# A minibinder for a Lysobacter DUF1439 protein

A tryptophan on one of the target's helices marked the site, among leucines, isoleucines and a few charged side chains. The target was a DUF1439 domain-containing protein from Lysobacter sp., and the binder was a 65-residue design with two helices. No binding measurements entered this account, and every structure and outcome was computed.

Target sequence: MTGTRRAFLRSAALFSVAVYLSGCATLNAASALLGNQLVFSTPQLQEYLDRHYPRRYDAAGGLVDLTVSQPQISIPPDSSRLHLDFDVGIDGLGMRSDRHTGHFAITSGLRYDTRSHALYLEEPELESVQLPLLGDRMTTTGRELINGWLRDYARNEPVYRLEQRMLDTLGSRRVSGTLIQDGRVVIKLDR

Starting binder: NSEEKEEIIRYARRILRAAERDLRRLEREERRRGGEGSSEEVREKIQATKFLIIIARIIIYDLAN

In silico complex, binder last:
């Protein structure tokens, strides 16, 4: 009895796990074939960010090294905007040559660019910032300056680029819109 | 304290001046290439330098008030 009964239970459990693990890829394929949308989860966006960070910049004639690291993306429930946290390491900002780390939190919409097949931030807004030497305080003017920079930066820096597999699934269909819904990113297709 | 604030402001101004020089150099490099063939690296450095300028200005503003 153990072989037959246990094999059935193990097969059912393995089938359930296999269906669950393949669900995201299967849902995207079914959505593209049967409906007019592609759906992305936050883990897929996070994987892209993990591959493209940390980034380091040498600035101010070598006086300062900037490091952008640990981007964390989330989509709060019932929100139409994503949330992105990241750290900025600034070596050389303090007089003792100590490393200083700022923490940044932003919210943003998303837009899809048909030429690059990539998702970009849309109208990013600084939610909170903690800078070295200033504690957790920021003036309205400071927030406006950072928001202006974020908008300029967002024009040319994708947060996700469609992989060839997904481009093949798109075929000749056009993207008609992008929205954030139910904790996911939805790319709507014409038809 | 007031003495510590003045030292931080003075250092931030040094960083600001150096970053502004870098930005002018990088923008000349971008323009010399005519936008065609300018590397993504140069554009990324420009954006990072602009960010640093903003941070330095914020530090100076907030500590002066």
């Amino acid at each position: 009895m153990t072989g037959t009964r246990r094999a059935f239970l193990r097969s059912a459990a393995l089938f359930s796990v296999a269906v669950y693990l393949s669900g995201c890829a299967t849902l995207n394929a079914a959505s593209a074939l049967l409906g007019n949308q592609l759906v992305f989860s936050t883990p897929q966006l996070q994987e892209y960010l993990d591959r493209h960070y940390p980034r380091r910049y040498d600035a101010a004639g070598g006086l300062v090294d900037l490091t952008v690291s640990q981007p964390q993306i989330s989509i709060p429930p019932d929100s139409s905007r994503l949330h992105l946290d990241f750290d900025v390491g600034i070596d050389g900002l303090g007089m003792r040559s100590d490393r200083h780390t700022g923490h940044f939190a932003i919210t943003s919409g998303l837009r899809y660019d048909t030429r690059s097949h990539a998702l970009y931030l849309e109208e990013p807004e600084l939610e909170s910032v903690q800078l070295p030497l200033l504690g957790d305080r920021m003036t309205t003017t400071g927030r406006e300056l950072i928001n202006g920079w974020l908008r300029d930066y967002a024009r040319n820096e994708p947060v996700y680029r469609l992989e060839q597999r997904m481009l093949d699934t798109l075929g000749s269909r056009r993207v008609s819109g992008t929205l954030i819904q139910d904790g996911r990113v939805v790319i709507k297709l014409d038809r | 304290n007031s003495e510590e604030k003045e030292e931080i402001i003075r250092y931030a101004r040094r960083i600001l001046r150096a970053a502004e020089r870098d930005l002018r150099r990088l923008e000349r490099e971008e323009r010399r290439r005519g936008g065609e063939g300018s590397s993504e690296e140069v554009r990324e450095k420009i954006q990072a330098t602009k960010f640093l300028i903003i941070i330095a200005r914020i530090i100076i503003y907030d500590l002066a008030n």

Each mutant was made from, and compared with, the best design so far, called the current lead. All changes were in the binder.

## Q to E at position 47, F to Y at 51, D to E at 62

Modeling suggested that these changes cost the binder much of its affinity, leaving no reliable placement on the target. Q47 had hydrogen-bonded to target W149 and D152, F51 had nestled among target V88, F104 and W149, and D62 had touched target L134. An acid beside D152 or a hydroxyl in that oily pocket could have been responsible.

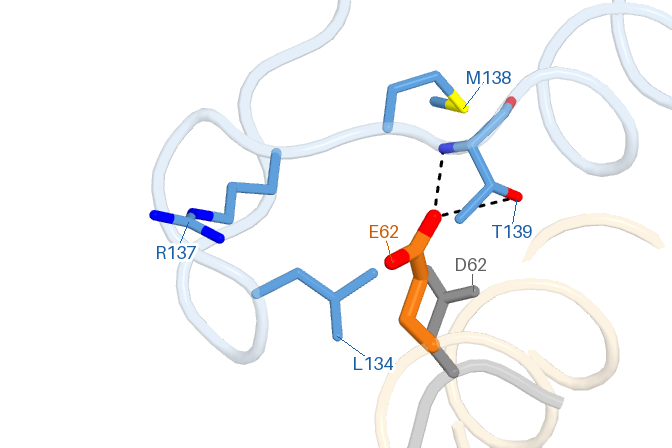
D to E at position 62 near target L134 and R137, with the old side chain gray, the new one orange and target residues blue. In every panel, a dashed line is a polar contact in that particular model; the text goes by what most predictions agree on, which may be fewer bonds.

## E to A at position 7, I to E at 15

The predicted verdict was strongly destabilizing, and the binder's position became uncertain. E7 had rested on target M95, and I15 on target V64 and L93. Placing a charge against those hydrophobic residues seemed the likelier cause.

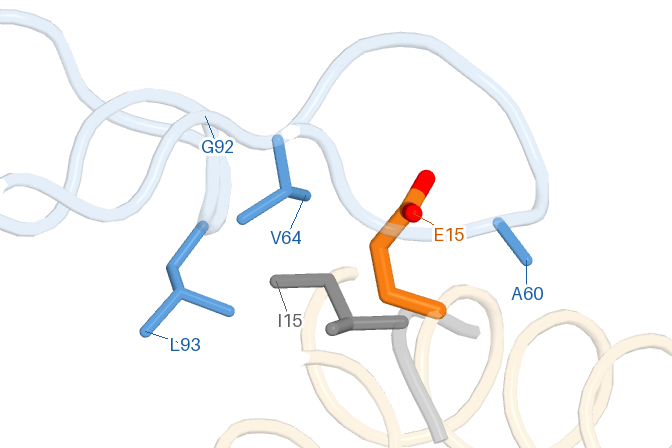
I to E at position 15 near target V64 and L93.

## Y to I at position 11, D to P at 22, L to H at 52

Computed binding was far weaker than the current lead's, with no dependable complex. Y11 had hydrogen-bonded to the backbone of target G92, D22 to that of target A60 and G61, and L52 had touched target V64. Neither isoleucine nor proline has a side chain able to make such bonds, and histidine is more polar than leucine, so any change might have contributed.

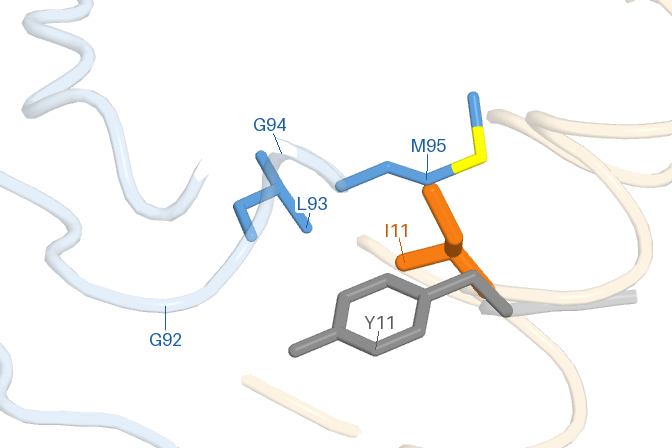
Y to I at position 11, overlaid on the earlier pose, near target G92 through M95.

## E to T at position 40, E to D at 44, L to F at 52

These changes were predicted to make little difference to binding. T40 removed one acid from near target E157, although D44 kept another there. F52 reached target I90 as well as V64, while binder I15 traded target V64 and L93 for L63. Gains and losses may have cancelled.

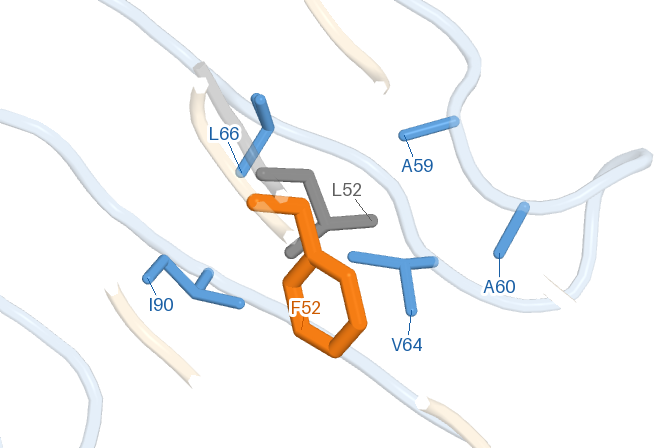
L to F at position 52 near target V64 and I90.

## I to P at position 8, L to F at 52, D to Y at 62

Modeling suggested that this mutant lost affinity. P8 gave up the contact with target L133, although F52 added target I90 and L93, and Y62 hydrogen-bonded to the backbone of target T139. Because F52 had appeared in a neutral mutant, suspicion fell on the helix-disrupting proline or the bulky tyrosine.

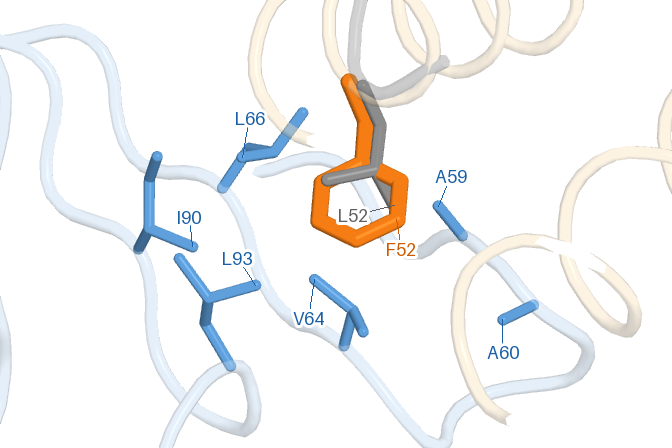
L to F at position 52 near target V64, I90 and L93.

## A to F at position 48, I to V at 55, I to N at 58

The computed verdict was roughly neutral. F48 extended from target Y57 to V68 and Y153. V55 only grazed the target, and N58 exchanged a hydrophobic patch around target M138 and I146 for L134. The added aromatic packing perhaps compensated.

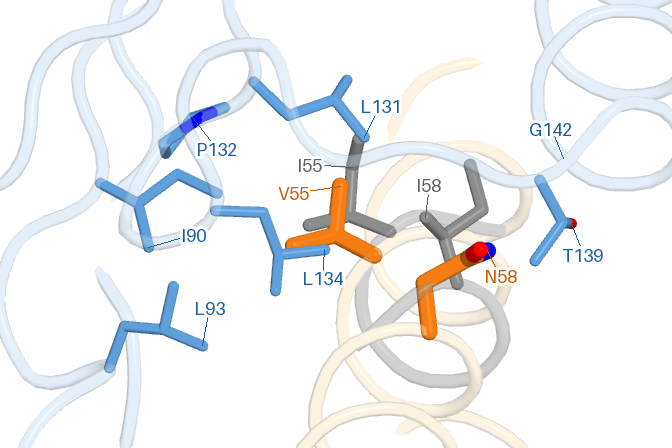
I to N at position 58 and I to V at 55 near target L131, L134 and G142.

## E to K at position 44

Predicted binding was essentially unchanged. The lysine turned a repulsion with target E157 into a salt bridge, but lay near the positive target R55. With both charges nearby, reversing the sign apparently swapped one conflict for another.

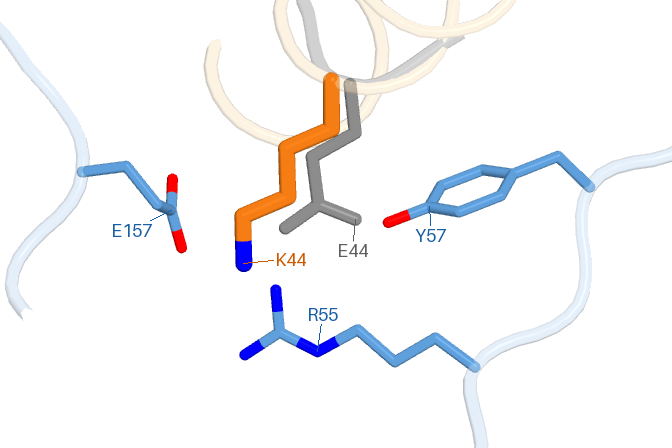
E to K at position 44 near target R55 and E157.

## E to P at position 40, F to D at 51, I to V at 58

These changes were predicted to hurt binding badly, and no credible arrangement emerged. E40 had sat near target E157, and I58 against target M138 and I146. The most plausible culprit was D51, which replaced an aromatic ring with a charge at the pocket of target V88, F104 and W149.

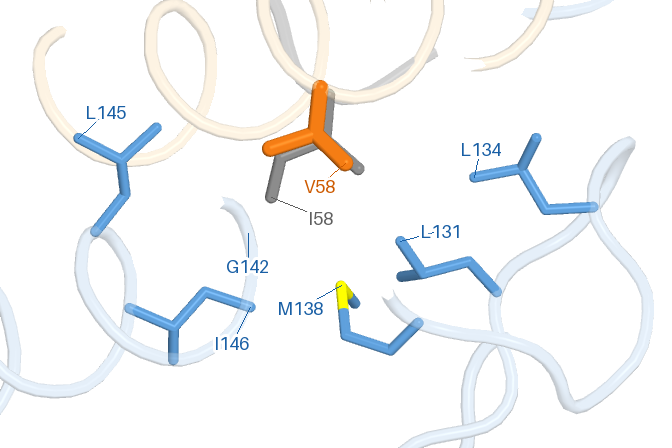
I to V at position 58, overlaid on the earlier pose, near target M138, G142 and I146.

## E to K at position 44, D to N at 62

Modeling suggested that the binder retained its affinity. K44 again lay near target R55, and N62 touched target L134 as the aspartate had. Since K44 alone was neutral, removing the charge at 62 seemed to matter little. The starting design remained the current lead.

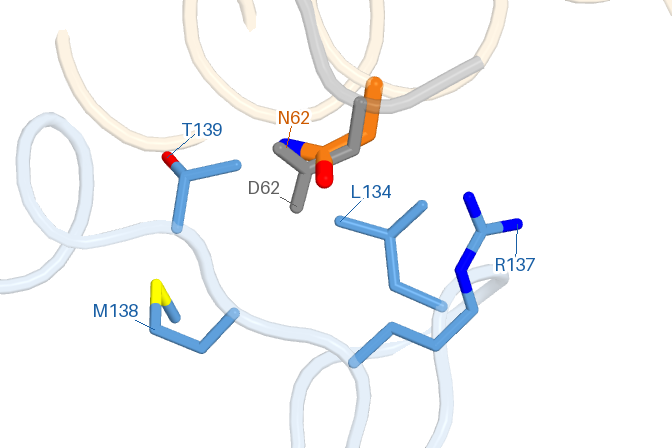
D to N at position 62 near target L134 and R137.

## Y to R at position 11, E to P at 40, D to A at 62

The predicted verdict was stabilizing, and this mutant became the current lead. R11 hydrogen-bonded to the backbone of target G94 instead of G92, with less packing than tyrosine. P40 removed an acid near target E157, which now formed a salt bridge with binder R43. A62 offered target L134 a small nonpolar neighbor. The credit could not be divided among the changes.

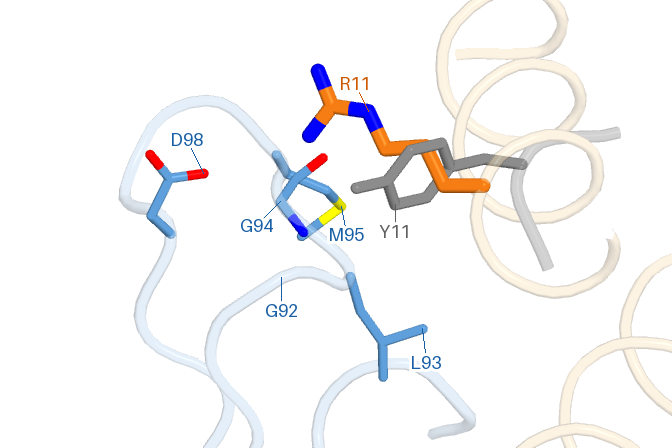
Y to R at position 11 near target G94 and D98.

## I to W at position 54

Computed binding fell far below that of the current lead. I54 had fitted against target L145 and W149. The tryptophan lay against target G148 and W149, and binder Q47 lost its hydrogen bonds to W149. The large ring probably crowded this helix-to-helix contact.

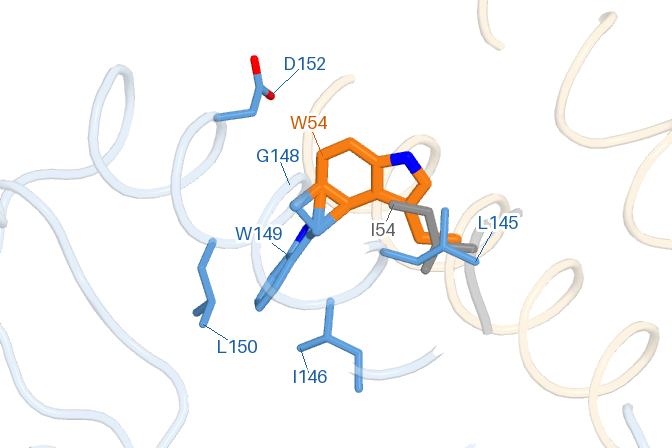
I to W at position 54 near target L145, G148 and W149.

## E to S at position 4, A to L at 12, A to D at 48

These changes were predicted to damage binding severely, leaving the complex unresolved. E4 had touched target M95, A12 had grazed target L93, and A48 had rested on target Y57. Phenylalanine at 48 had been tolerated in another mutant, so charge seemed a likelier problem there than size, though the other changes could not be excluded.

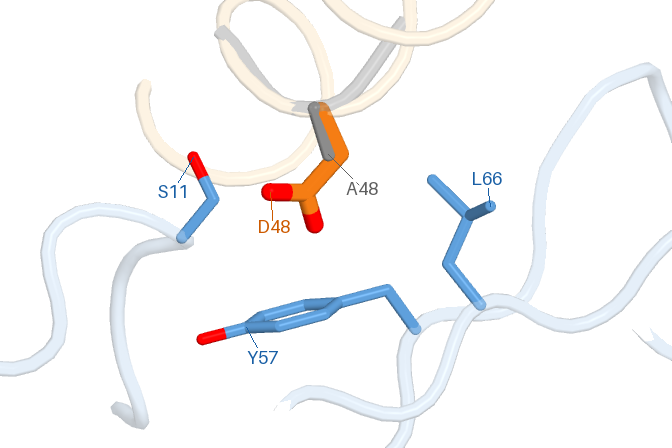
A to D at position 48 near target Y57 and L66.

## I to T at position 54

Modeling suggested that the binder gained affinity, and this mutant became the current lead. T54 packed against target L145 and I146 in place of L145 and W149, and binder I58 also reached L145. Together with the tryptophan result, this implied that a smaller side chain let the helices fit together better.

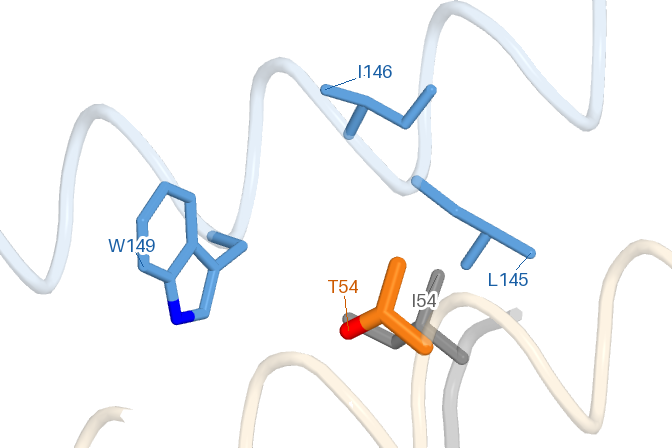
I to T at position 54 near target L145, I146 and W149.

## D to L at position 22, K to N at 50, A to D at 62

The computed verdict was heavily destabilizing, with no trustworthy binding mode. The changes removed D22's hydrogen bonds to the backbone of target A60 and G61, K50's salt bridge with target D152, and A62's small side chain beside target L134 and R137. The starting design had accommodated D62, so the lost polar links were the stronger suspects.

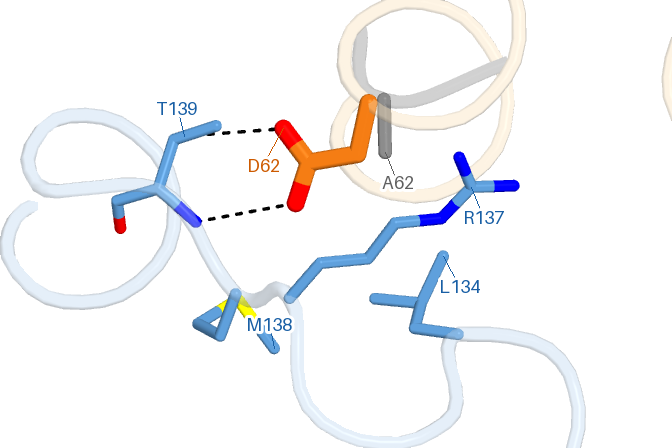
A to D at position 62 near target L134 and R137.

## I to V at position 9

Predicted binding stayed level with the current lead, which was kept. Neither side chain made lasting contact with the target, which probably explained the indifference.

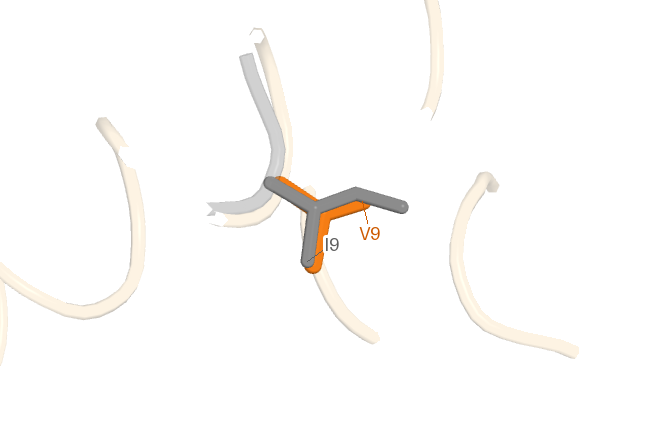
I to V at position 9, with no target residue close enough to draw.

## S to G at position 38

This change was predicted to leave binding much as it was, and was not kept. Position 38 lay in a binder loop, where neither serine nor the more flexible glycine steadily engaged the target.

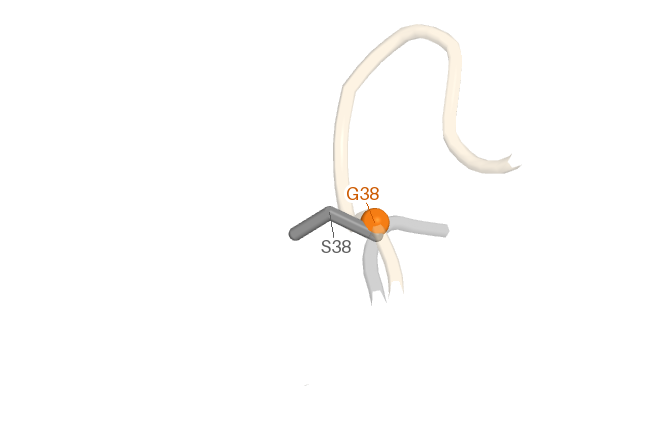
S to G at position 38, with no target residue within drawing range.

## E to A at position 44, Q to M at 47, L to I at 52

Modeling suggested that affinity held about steady, so the current lead stood. A44 gave up a salt bridge with target R55, while I52 preserved packing against target V64 and L66. M47 replaced side-chain hydrogen bonds to target W149 and D152 with packing, keeping the backbone bond to W149. Any benefit may have been offset by the lost salt bridge.

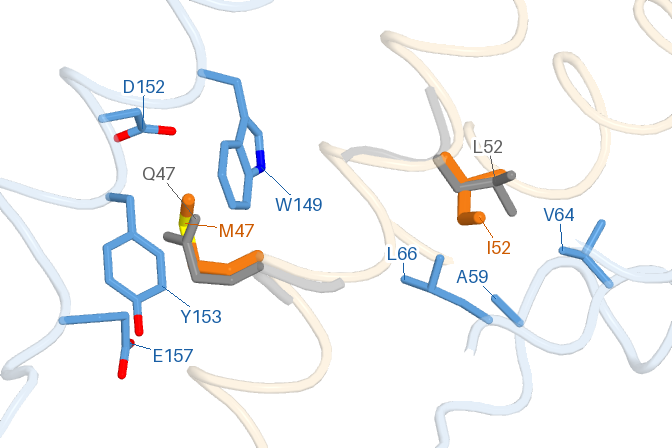
Q to M at position 47 and L to I at 52 near target V64, L66, W149 and Y153.

## Q to M at position 47, I to V at 58

The predicted verdict was stabilizing, and both changes were carried forward. M47 again lay along target W149, D152, Y153 and E157. V58 kept isoleucine's contacts with target M138, G142, L145 and I146, while binder T54 gained target W149 and binder I55 gained target I146. A snugger fit was plausible, but neither change was tested alone.

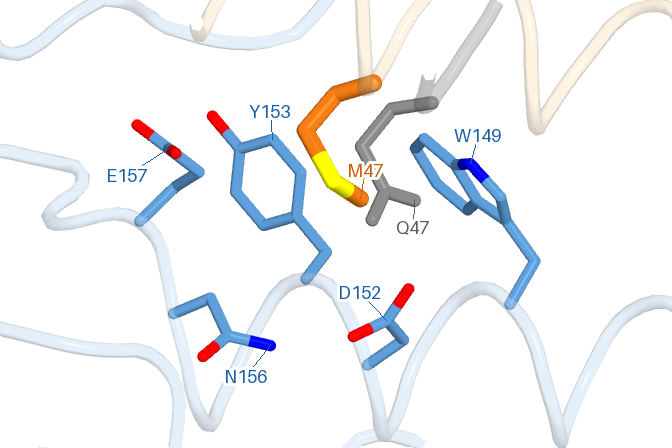
Q to M at position 47 near target W149, D152 and Y153.

## The final design

That mutant was the best overall, with a confidently modelled interface and far better predicted binding than the start. It carried R11, P40, M47, T54, V58 and A62.

Final binder: NSEEKEEIIRRARRILRAAERDLRRLEREERRRGGEGSSPEVREKIMATKFLITIARVIIYALAN

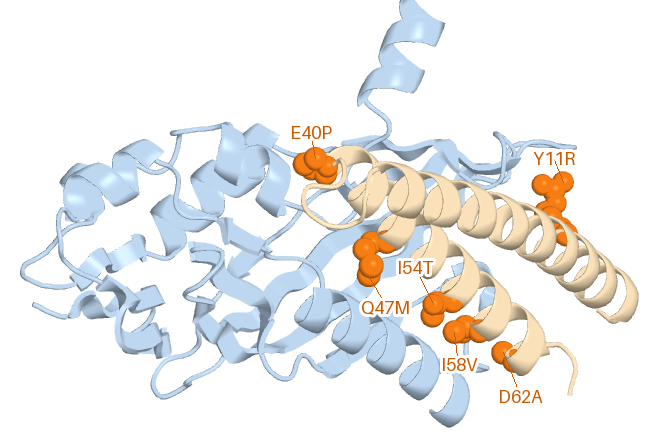
The final complex, with the target pale blue, the binder pale orange and side chains differing from the start as orange spheres.

## What this target wanted

The predictions favored a largely hydrophobic face on the binder's second helix. F51 sat among target V88, F104 and W149, supported by nonpolar residues at binder positions 52, 55 and 59. Threonine at 54 had the clearest individual support, while methionine at 47, valine at 58 and alanine at 62 succeeded in combinations. On the first helix, I8 and I15 covered target L133 and V64.

Polar links bordered this core in the final model. Binder R11 paired with target D98, R43 with target E157, and K50 with target D152, while binder D22 hydrogen-bonded to the backbone of target A60.

The predictions argued most directly against a bulky residue at binder position 54. Less certainly, because several changes came together, they disfavored acids at 15, 47, 48 and 51, proline at 8 or 22, and loss of the polar links at 22 and 50. The changes tried at 9, 38 and 44 offered no predicted gain.